Scientist: What surface of the growth hormone-releasing hormone receptor does this antibody Fv cover?

Colleague: Part of a helix, a strand and the loops nearby, where acidic and basic side chains mix with nonpolar ones. These structures and binding effects may be plausible, but they are computed, not measured.

Scientist: The target, from Eupercaria, is: MFCLHIRGVLLTLSLTATALSRLHPECEMLFQLEQEERSCLRLIEEQSNGSAEGCRPFWEAVVCWPRADVGETVHRPCPAFFSPFKNSTGSVSRNCTSAGWSRTSPPYHIACSVD

The starting design is: VH: EVQLVQSGAEVKKPGASVKVSCKASGYTFTTYDIYWVRQAPGQGLEWIGEIFPSNGKTNFNEKFKSRATLTVDTSTSTAYLELSSLRSEDTAVYYCARRGAEHYWGQGTLVTVSS VL: DIQMTQSPSSLSASVGDRVTITCKASQNIDIRLAWFQQKPGKAPKGLIYSASNLQSGVPSRFSGSGSGTDFTLTISSLQPEDFATYYCQQKYSTPLTFGQGTKVEIK

This is the structural model for those sequences.
């Protein structure tokens, strides 16, 4: 697929969003992924200030993890825009520890698999 | 057992300052933010600010920023709120609380400001 | 600043009743919401964190739900010791803000 190369050109010409939607479904997913990442980066910037400790927000793979306090567990549903997970009803979680975020539980490939 | 034990009630005149202490026990003091809340008689809860004991960083409600000082003494596991230029409307019960998933509160300190 | 609006301001209910208290945030706060109980003359006590997680030592008749802007605290079978004022608190951004409180009175 030409998605990554074509995405670079189409993003420069923002008025061509309709042309992108006519491309292969994987290109539509990659465009949505980029939009979700941008939204998460704005959240990260908004939540970077202050004294509060705990776990910082971050973007990983296809999921935006919010800020959390020490001791919290955060659950995120498997994102439907990511086509390998589209029909998944699963979710991933992370614990916010004093040493930072835990790994996901279960791992993404287990939590978001489709039977 | 997590405990936050606050200093005793204070009576102050307008224009004076008050310093309330909050001694923490039962956990690693430097791991969690301590925040302060006040409650005027018959009123709701108002957040004043927070401090992270490991580095002394603070965050304040703008309403109090010019008059409130938050400090910690890590050697005694004690947090302090100092409020200056007291007015009659500062009459309230002042609480310290540990910020985290689970919330633990001090018993409260009544500060009365009267002529 | 994020405003938190609770409803109702007060309610009366009988022992055994199901009680529901709502809290609405002025913007999306995801699940960054806690519930507290305060009895007269006492410090607030934590009930629920992260919108739905029961704090240890809190009876299972208490539950929380919601995400985004609309949140609910439910007491499935009201007990005499549940007479109190209940507050929600957002932890999404500073300043941390509370709802105005809901006073629960037992008939």
């Amino acid at each position: 697929m030409f998605c990554l190369h074509i995405r670079g050109v189409l993003l420069t010409l923002s008025l061509t969003a309709t042309a992108l939607s006519r491309l292969h479904p994987e290109c539509e997913m990659l465009f949505q992924l980029e939009q979700e990442e941008r939204s998460c980066l704005r959240l990260i910037e908004e939540q970077s200030n202050g004294s509060a400790e705990g776990c910082r927000p971050f973007w990983e793979a296809v999921v935006c993890w919010p800020r959390a306090d020490v001791g919290e567990t955060v659950h995120r549903p498997c994102p439907a825009f990511f086509s390998p997970f589209k029909n998944s009803t699963g979710s991933v979680s992370r614990n916010c520890t004093s040493a930072g975020w835990s790994r996901t539980s279960p791992p993404y490939h287990i939590a978001c698999s489709v039977d | 057992e997590v405990q936050l034990v606050q200093s005793g009630a204070e009576v102050k005149k307008p224009g004076a300052s008050v310093k309330v202490s909050c001694k923490a026990s039962g956990y690693t003091f430097t791991t969690y933010d301590i925040y302060w809340v006040r409650q005027a008689p018959g009123q709701g809860l108002e957040w004043i600010g927070e401090i992270f004991p490991s580095n002394g960083k603070t965050n304040f409600n703008e309403k109090f920023k010019s008059r409130a000082t938050l400090t910690v003494d890590t050697s005694t596991s004690t947090a302090y709120l100092e409020l200056s230029s007291l007015r009659s409307e500062d009459t309230a019960v002042y609480y310290c609380a540990r910020r985290g998933a689970e919330h633990y509160w001090g018993q409260g300190t009544l500060v009365t400001v009267s002529s | 600043d994020i405003q938190m609006t609770q409803s109702p301001s007060s309610l009366s209910a009988s022992v055994g009743d199901r009680v529901t208290i709502t809290c609405k945030a002025s913007q999306n706060i995801d699940i960054r919401l806690a519930w507290f109980q305060q009895k007269p003359g006492k410090a607030p006590k934590g009930l629920i964190y992260s919108a739905s997680n029961l704090q240890s030592g809190v009876p299972s008749r208490f539950s929380g739900s919601g995400s985004g802007t609309d949140f609910t605290l439910t007491i499935s079978s009201l007990q005499p010791e549940d007479f109190a004022t209940y507050y929600c608190q957002q932890k999404y951004s500073t300043p941390l803000t509370f709802g105005q409180g809901t006073k629960v009175e037992i008939k």

Numbering runs sequentially along each chain. Antibody residues carry HC or LC for heavy or light chain, and unlabelled residues are the target's. How does the candidate with HC F52L and LC R32S fare?

Colleague: There is no real predicted change, so the baseline stays. HC Leu52 rests against Glu53 as the phenylalanine does. LC Arg32, in CDR-L1, forms salt bridges with Asp69 and Glu72 and hydrogen-bonds to the Arg67 backbone, but sits near Arg67's positive charge. Serine only grazes Arg67, so lost attraction and relieved repulsion may offset each other.

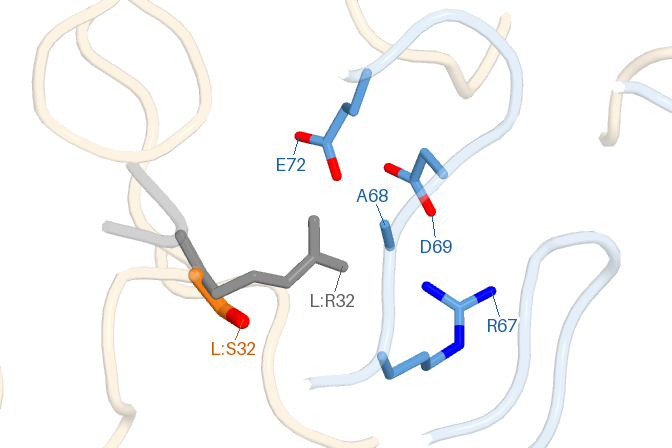
LC R32S, with the old side chain gray, the new one orange, and target residues Arg67, Asp69 and Glu72 blue. In every panel, a dashed line is a polar contact in that particular model; the text counts only contacts that most of the models share.

Scientist: What about HC A101Y with LC Y92L?

Colleague: A large predicted loss. In the baseline, HC Ala101 of CDR-H3 makes a backbone hydrogen bond with Val70 and nestles against Gly71 and Glu72, while LC Tyr92 of CDR-L3 lies on Leu43 and Gln47. The candidate has no reliable placement. A bulky ring may not fit the alanine's space, but either swap could be responsible.

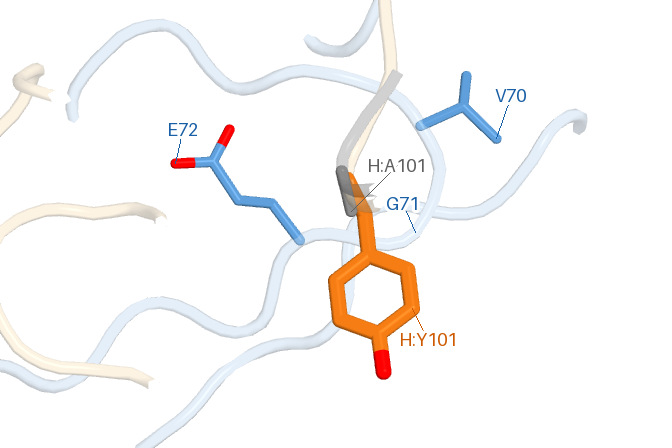
HC A101Y near Val70, Gly71 and Glu72.

Scientist: And LC R32S with LC S93L?

Colleague: This is a better predicted binder, and both swaps enter the baseline. LC Ser32 again gives up the arginine's salt bridges. LC Ser93 has no consistent contact, whereas leucine reaches Glu46 and Gln47 on the helix, plausibly covering their carbon stretches. LC Gln27 gains a hydrogen bond to Glu46, though HC Asn59 leaves Gly50.

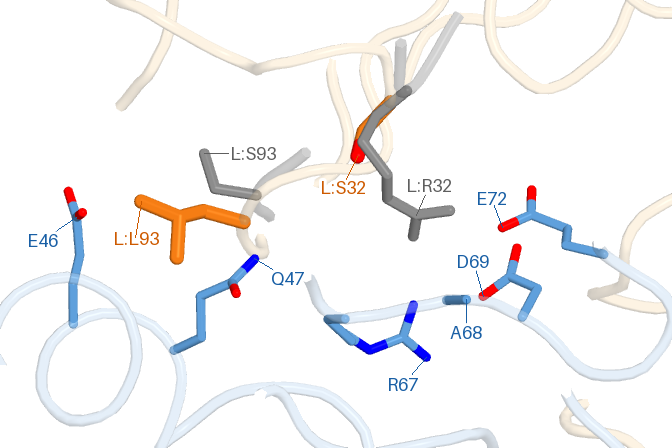
LC R32S and S93L with Glu46, Gln47, Arg67, Asp69 and Glu72.

Scientist: How about HC D33G and LC N53L?

Colleague: The pair is predicted to be harmless, without improving on the baseline. Glycine removes both the contact and the charge conflict between HC Asp33, in CDR-H1, and Glu53. LC position 53 only brushes Thr73 with either side chain. HC Phe52 loses Ala52 and LC Leu93 loses Gln47, which may cancel any relief.

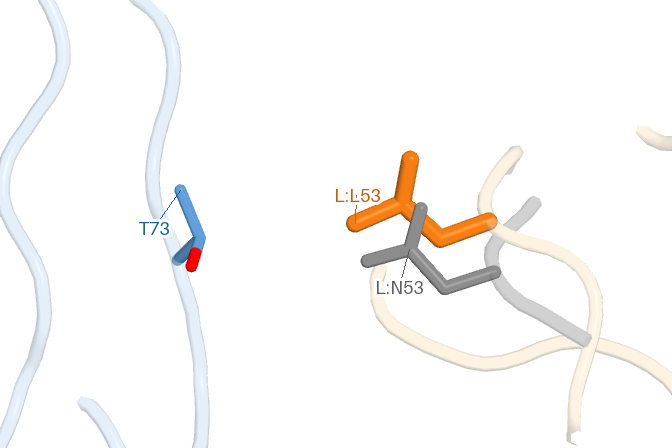
LC N53L beside Thr73.

Scientist: What happens with LC K91T and LC L93I?

Colleague: They are predicted to be very harmful. LC Lys91 forms salt bridges with Asp69 and Glu72, and LC Leu93 leans on the helix, but the candidate's binding position is uncertain. Short, neutral threonine cannot balance those acids, a likely cause, although isoleucine's different branching could also matter.

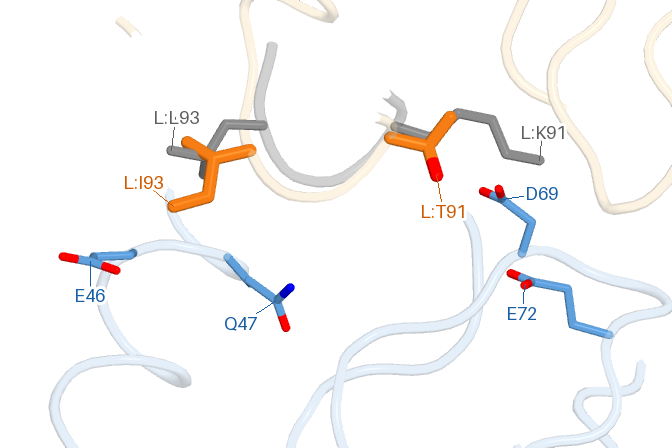
LC K91T and L93I with Asp69, Glu72, Glu46 and Gln47.

Scientist: And LC Q55N by itself?

Colleague: A predicted gain, so it joins the baseline. Neither amide at this CDR-L2 position contacts the target consistently. Elsewhere, LC Ile31 now meets Pro66. The effect may be indirect, and the contacts don't explain how it arises.

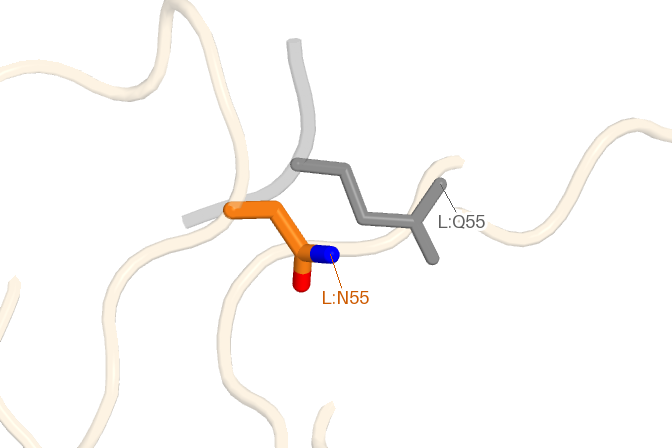
LC Q55N, with no target residue close enough to be drawn.

Scientist: What do LC S50R and LC Y92L do?

Colleague: They make a much poorer predicted binder. LC Arg50 replaces serine's hydrogen bond to Glu72 with a salt bridge, and reaches Ala68, Val74 and the Arg67 backbone. But LC Leu92 keeps only the backbone hydrogen bond to Gln47, losing tyrosine's packing along the helix and its hydrogen bond to Glu46. The links from LC Gln27 to Glu46, LC Ile31 to Pro66 and LC Asn53 to Thr73 also go. Either swap could drive that.

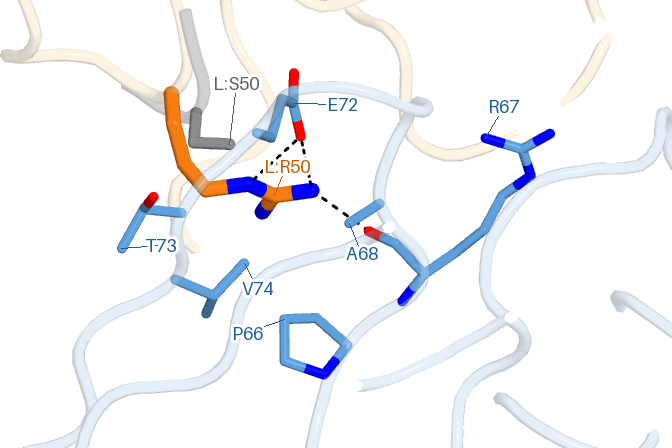
LC S50R among Arg67, Ala68, Glu72 and Val74.

Scientist: How does HC D33E with LC L93F compare?

Colleague: It comes out as a predicted loss. HC Glu33 keeps the negative charge but only skims Ser51 and Glu53. LC Phe93 contacts Glu46 and misses Gln47, so a flat ring may fit the helix less well than leucine. Their shares can't be separated.

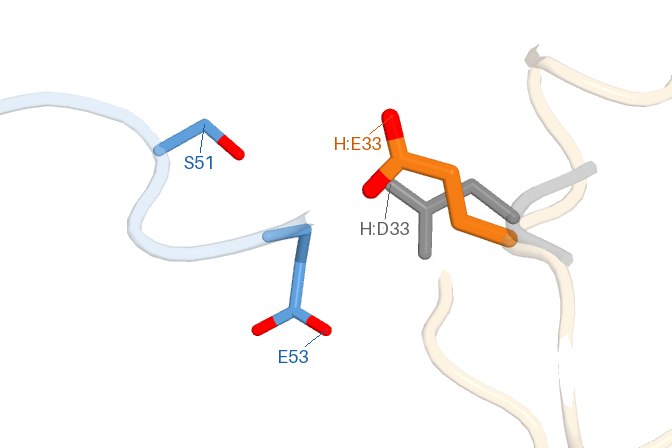
HC D33E near Ser51 and Glu53.

Scientist: What about HC R99D with HC G100Y?

Colleague: The predicted loss is large, and no dependable arrangement emerges. HC Arg99 lies against Asp69 and forms a salt bridge with it, despite Arg67 being close. Aspartate would set acid against acid. Tyrosine might also crowd the spot where HC Gly100 lightly meets Asp69 and Val70.

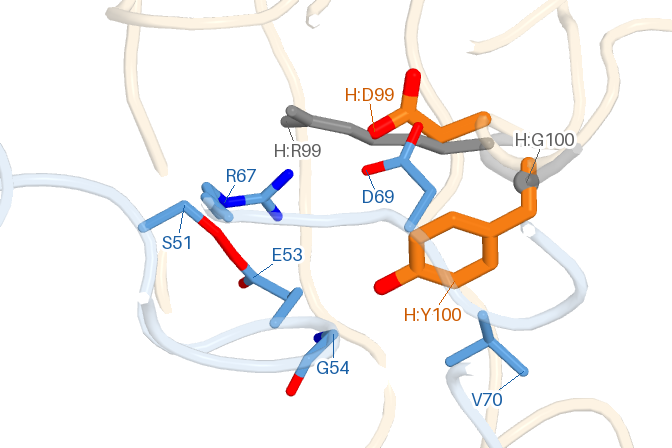
HC R99D and G100Y laid onto the earlier design's pose, near Arg67, Asp69 and Val70.

Scientist: And LC Y49R?

Colleague: That swap is predicted to be very harmful. LC Tyr49 is a framework residue whose ring rests on Glu72. Arginine might be expected to pair with that acid, but it makes no lasting contact, and LC Gln27 and LC Ile31 lose their partners too. The ring's shape seems more useful here than a positive charge.

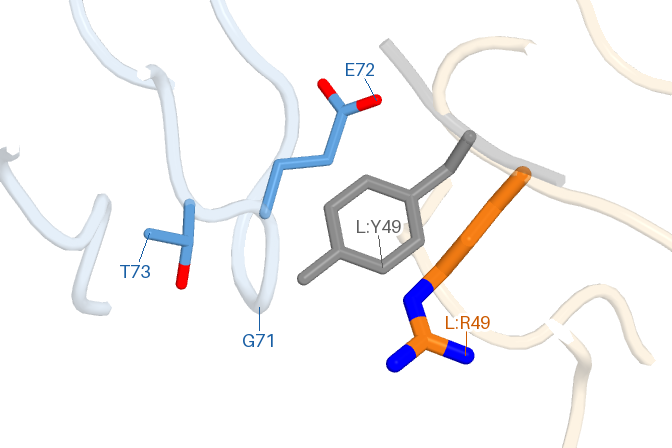
LC Y49R beside Gly71, Glu72 and Thr73.

Scientist: What if LC S32R puts the original arginine back?

Colleague: The result is a poorer predicted binder. Where serine just grazes Arg67, arginine restores the salt bridges to Asp69 and Glu72 and the hydrogen bond to the Arg67 backbone. Yet LC Gln27, LC Ile31 and LC Asn53 lose their hold on Glu46, Pro66 and Thr73. In this baseline, the small residue seems to let the surrounding light chain sit better.

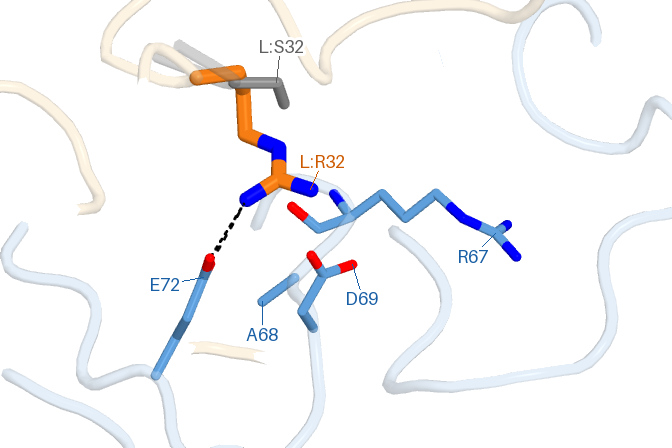
LC S32R with Arg67, Asp69 and Glu72.

Scientist: How does LC D30N fare?

Colleague: It brings a predicted loss. LC Asp30, in CDR-L1, forms a salt bridge with Arg76. Asparagine hydrogen-bonds to Arg76 instead and touches Pro66, while LC Gln27 loses Glu46. Since the side chains are nearly the same size, the charge is probably what counts.

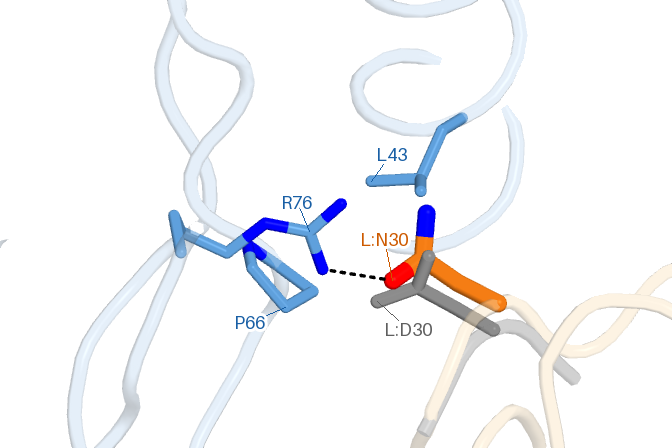
LC D30N near Pro66 and Arg76.

Scientist: And LC Y92E?

Colleague: It is predicted to be harmful. The backbone hydrogen bond to Gln47 survives, but the ring's contacts with Leu43, Glu46 and Gln47 vanish, and a negative charge now faces Glu46. LC Gln27 and LC Leu93 lose helix contacts as well. Both lost packing and repulsion probably contribute.

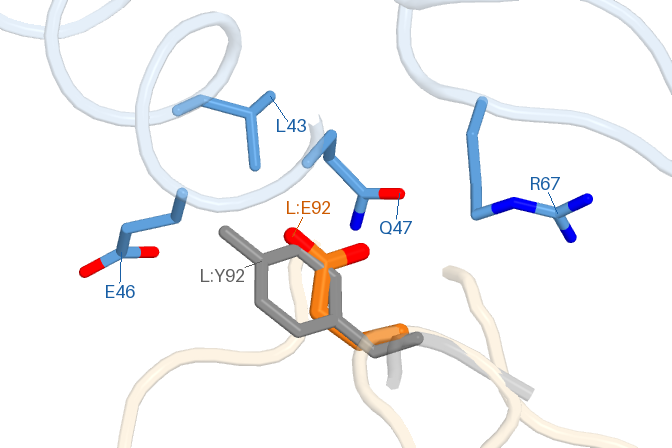
LC Y92E beside Leu43, Glu46 and Gln47.

Scientist: What about HC F52L with LC D30Y?

Colleague: This candidate is a poorer predicted binder. HC Leu52 keeps the contact with Glu53, while LC Tyr30 trades the Arg76 salt bridge for contact with Leu43. LC Gln27 again loses Glu46. The missing charge is the likelier cause, given the asparagine result, though this pair doesn't isolate it.

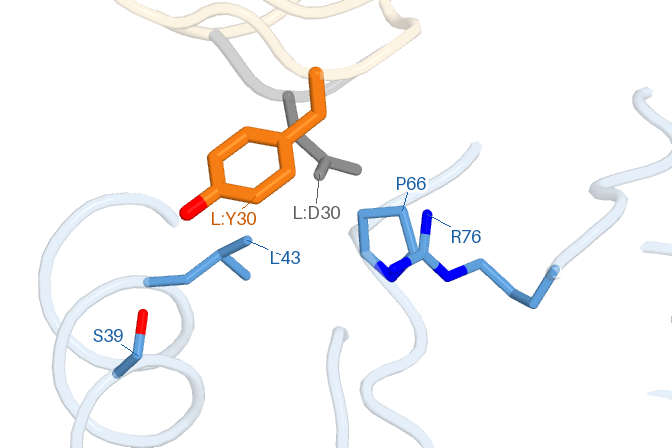
LC D30Y near Leu43 and Arg76.

Scientist: And HC D33A with HC E102M?

Colleague: Together they give a predicted gain and become part of the baseline. Alanine withdraws from Glu53, ending the charge conflict there. HC position 102, in CDR-H3, has no regular contact before or after. HC Phe52 picks up Ser51, while LC Ser50 loses its hydrogen bond to Glu72. Shedding negative charge may help, but the pair containing glycine at HC 33 shows no gain, so neither swap gets sole credit.

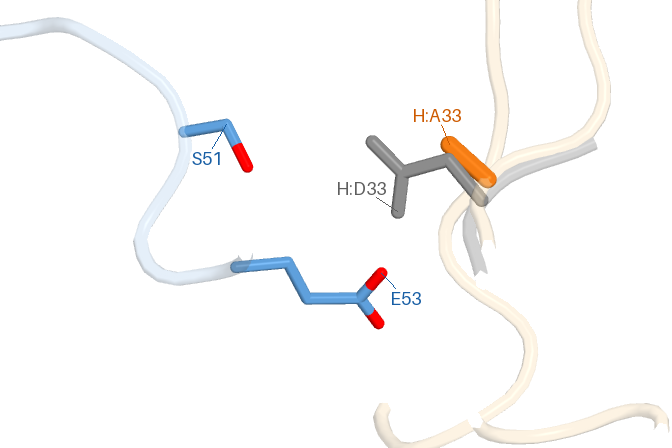
HC D33A near Ser51 and Glu53.

Scientist: What comes of HC T31F with HC R99D?

Colleague: A large predicted loss, with no trustworthy placement on the target. HC Thr31 has only glancing contact with Glu53, Val70 and Ser98, whereas HC Arg99 pairs with Asp69. Both candidates with this charge reversal fare badly, which points to it, although each carries another swap.

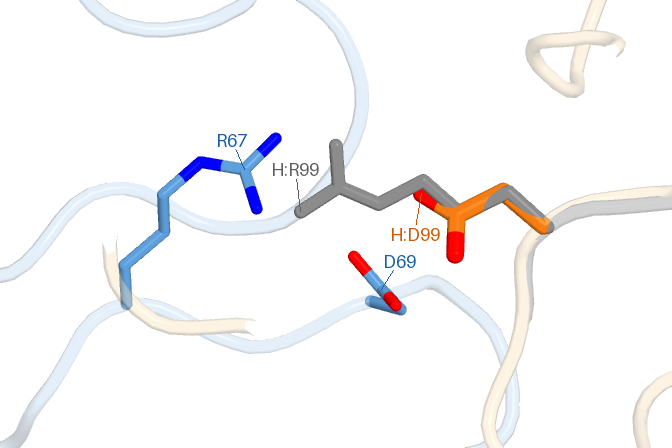
HC R99D laid onto the earlier design's pose, near Arg67 and Asp69.

Scientist: How about LC D30G with LC Y92Q?

Colleague: They yield a far poorer predicted binder. LC Gly30 loses the Arg76 salt bridge and hardly reaches Leu43. LC Gln92 keeps the backbone bond to Gln47 and hydrogen-bonds to the Leu43 backbone, but lacks the ring's broad contact. LC Ile31 now meets Arg76, while HC Ala101, LC Gln27 and LC Leu93 lose contacts. The swaps plausibly compound each other.

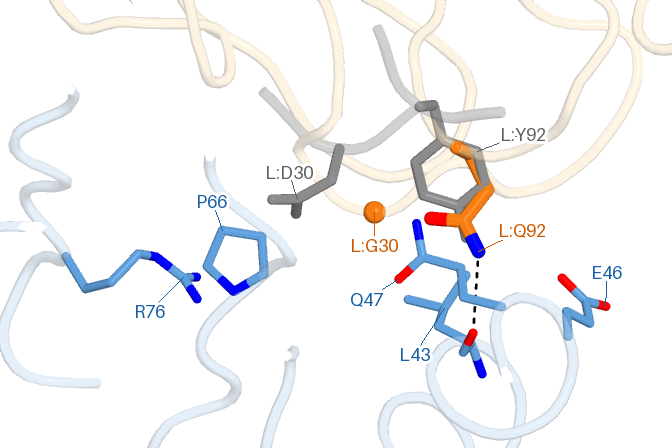
LC D30G and Y92Q with Leu43, Glu46, Gln47 and Arg76.

Scientist: And HC G100K?

Colleague: The swap is predicted to be harmful. HC Gly100 sits lightly against Asp69, Val70 and Glu72. Lysine pairs with neither acid and only brushes Val70, while HC Ala101 loses Gly71 and LC Leu93 loses Gln47. A side chain here may disturb how CDR-H3 sits.

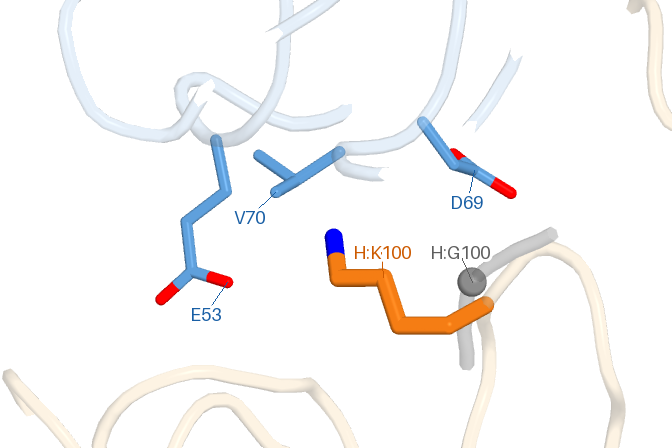
HC G100K near Asp69 and Val70.

Scientist: Which design comes out best overall?

Colleague: The one with LC R32S, S93L and Q55N plus HC D33A and E102M. It is a far better predicted binder than the start, with moderate confidence in its modelled interface.

Its sequence is: VH: EVQLVQSGAEVKKPGASVKVSCKASGYTFTTYAIYWVRQAPGQGLEWIGEIFPSNGKTNFNEKFKSRATLTVDTSTSTAYLELSSLRSEDTAVYYCARRGAMHYWGQGTLVTVSS VL: DIQMTQSPSSLSASVGDRVTITCKASQNIDISLAWFQQKPGKAPKGLIYSASNLNSGVPSRFSGSGSGTDFTLTISSLQPEDFATYYCQQKYLTPLTFGQGTKVEIK

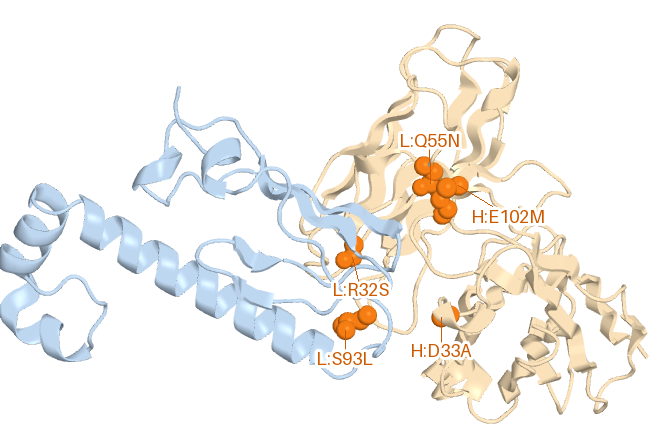
The final complex, with the target pale blue, the binder pale orange and side chains that differ from the start as orange spheres.

Scientist: So what does this target want from a binder?

Colleague: The predictions favor specific charge pairs: an acid at LC 30 for Arg76 and, on evidence from paired swaps, HC Arg99 for Asp69 and LC Lys91 for Asp69 and Glu72. They favor tyrosines at LC 92 on the helix and LC 49 against Glu72, with leucine at LC 93 beside Glu46 and Gln47. Small residues appear to suit LC 32, HC 100 and HC 101, whose backbone bonds to Val70. LC Asn55 and the pairing of HC Ala33 with HC Met102 are favored without direct contact.

They argue against acids facing Glu46, Asp69 or, more tentatively, Glu53, and against adding positive residues just because acids are near. A new salt bridge can come with a predicted loss when the contacts around it give way.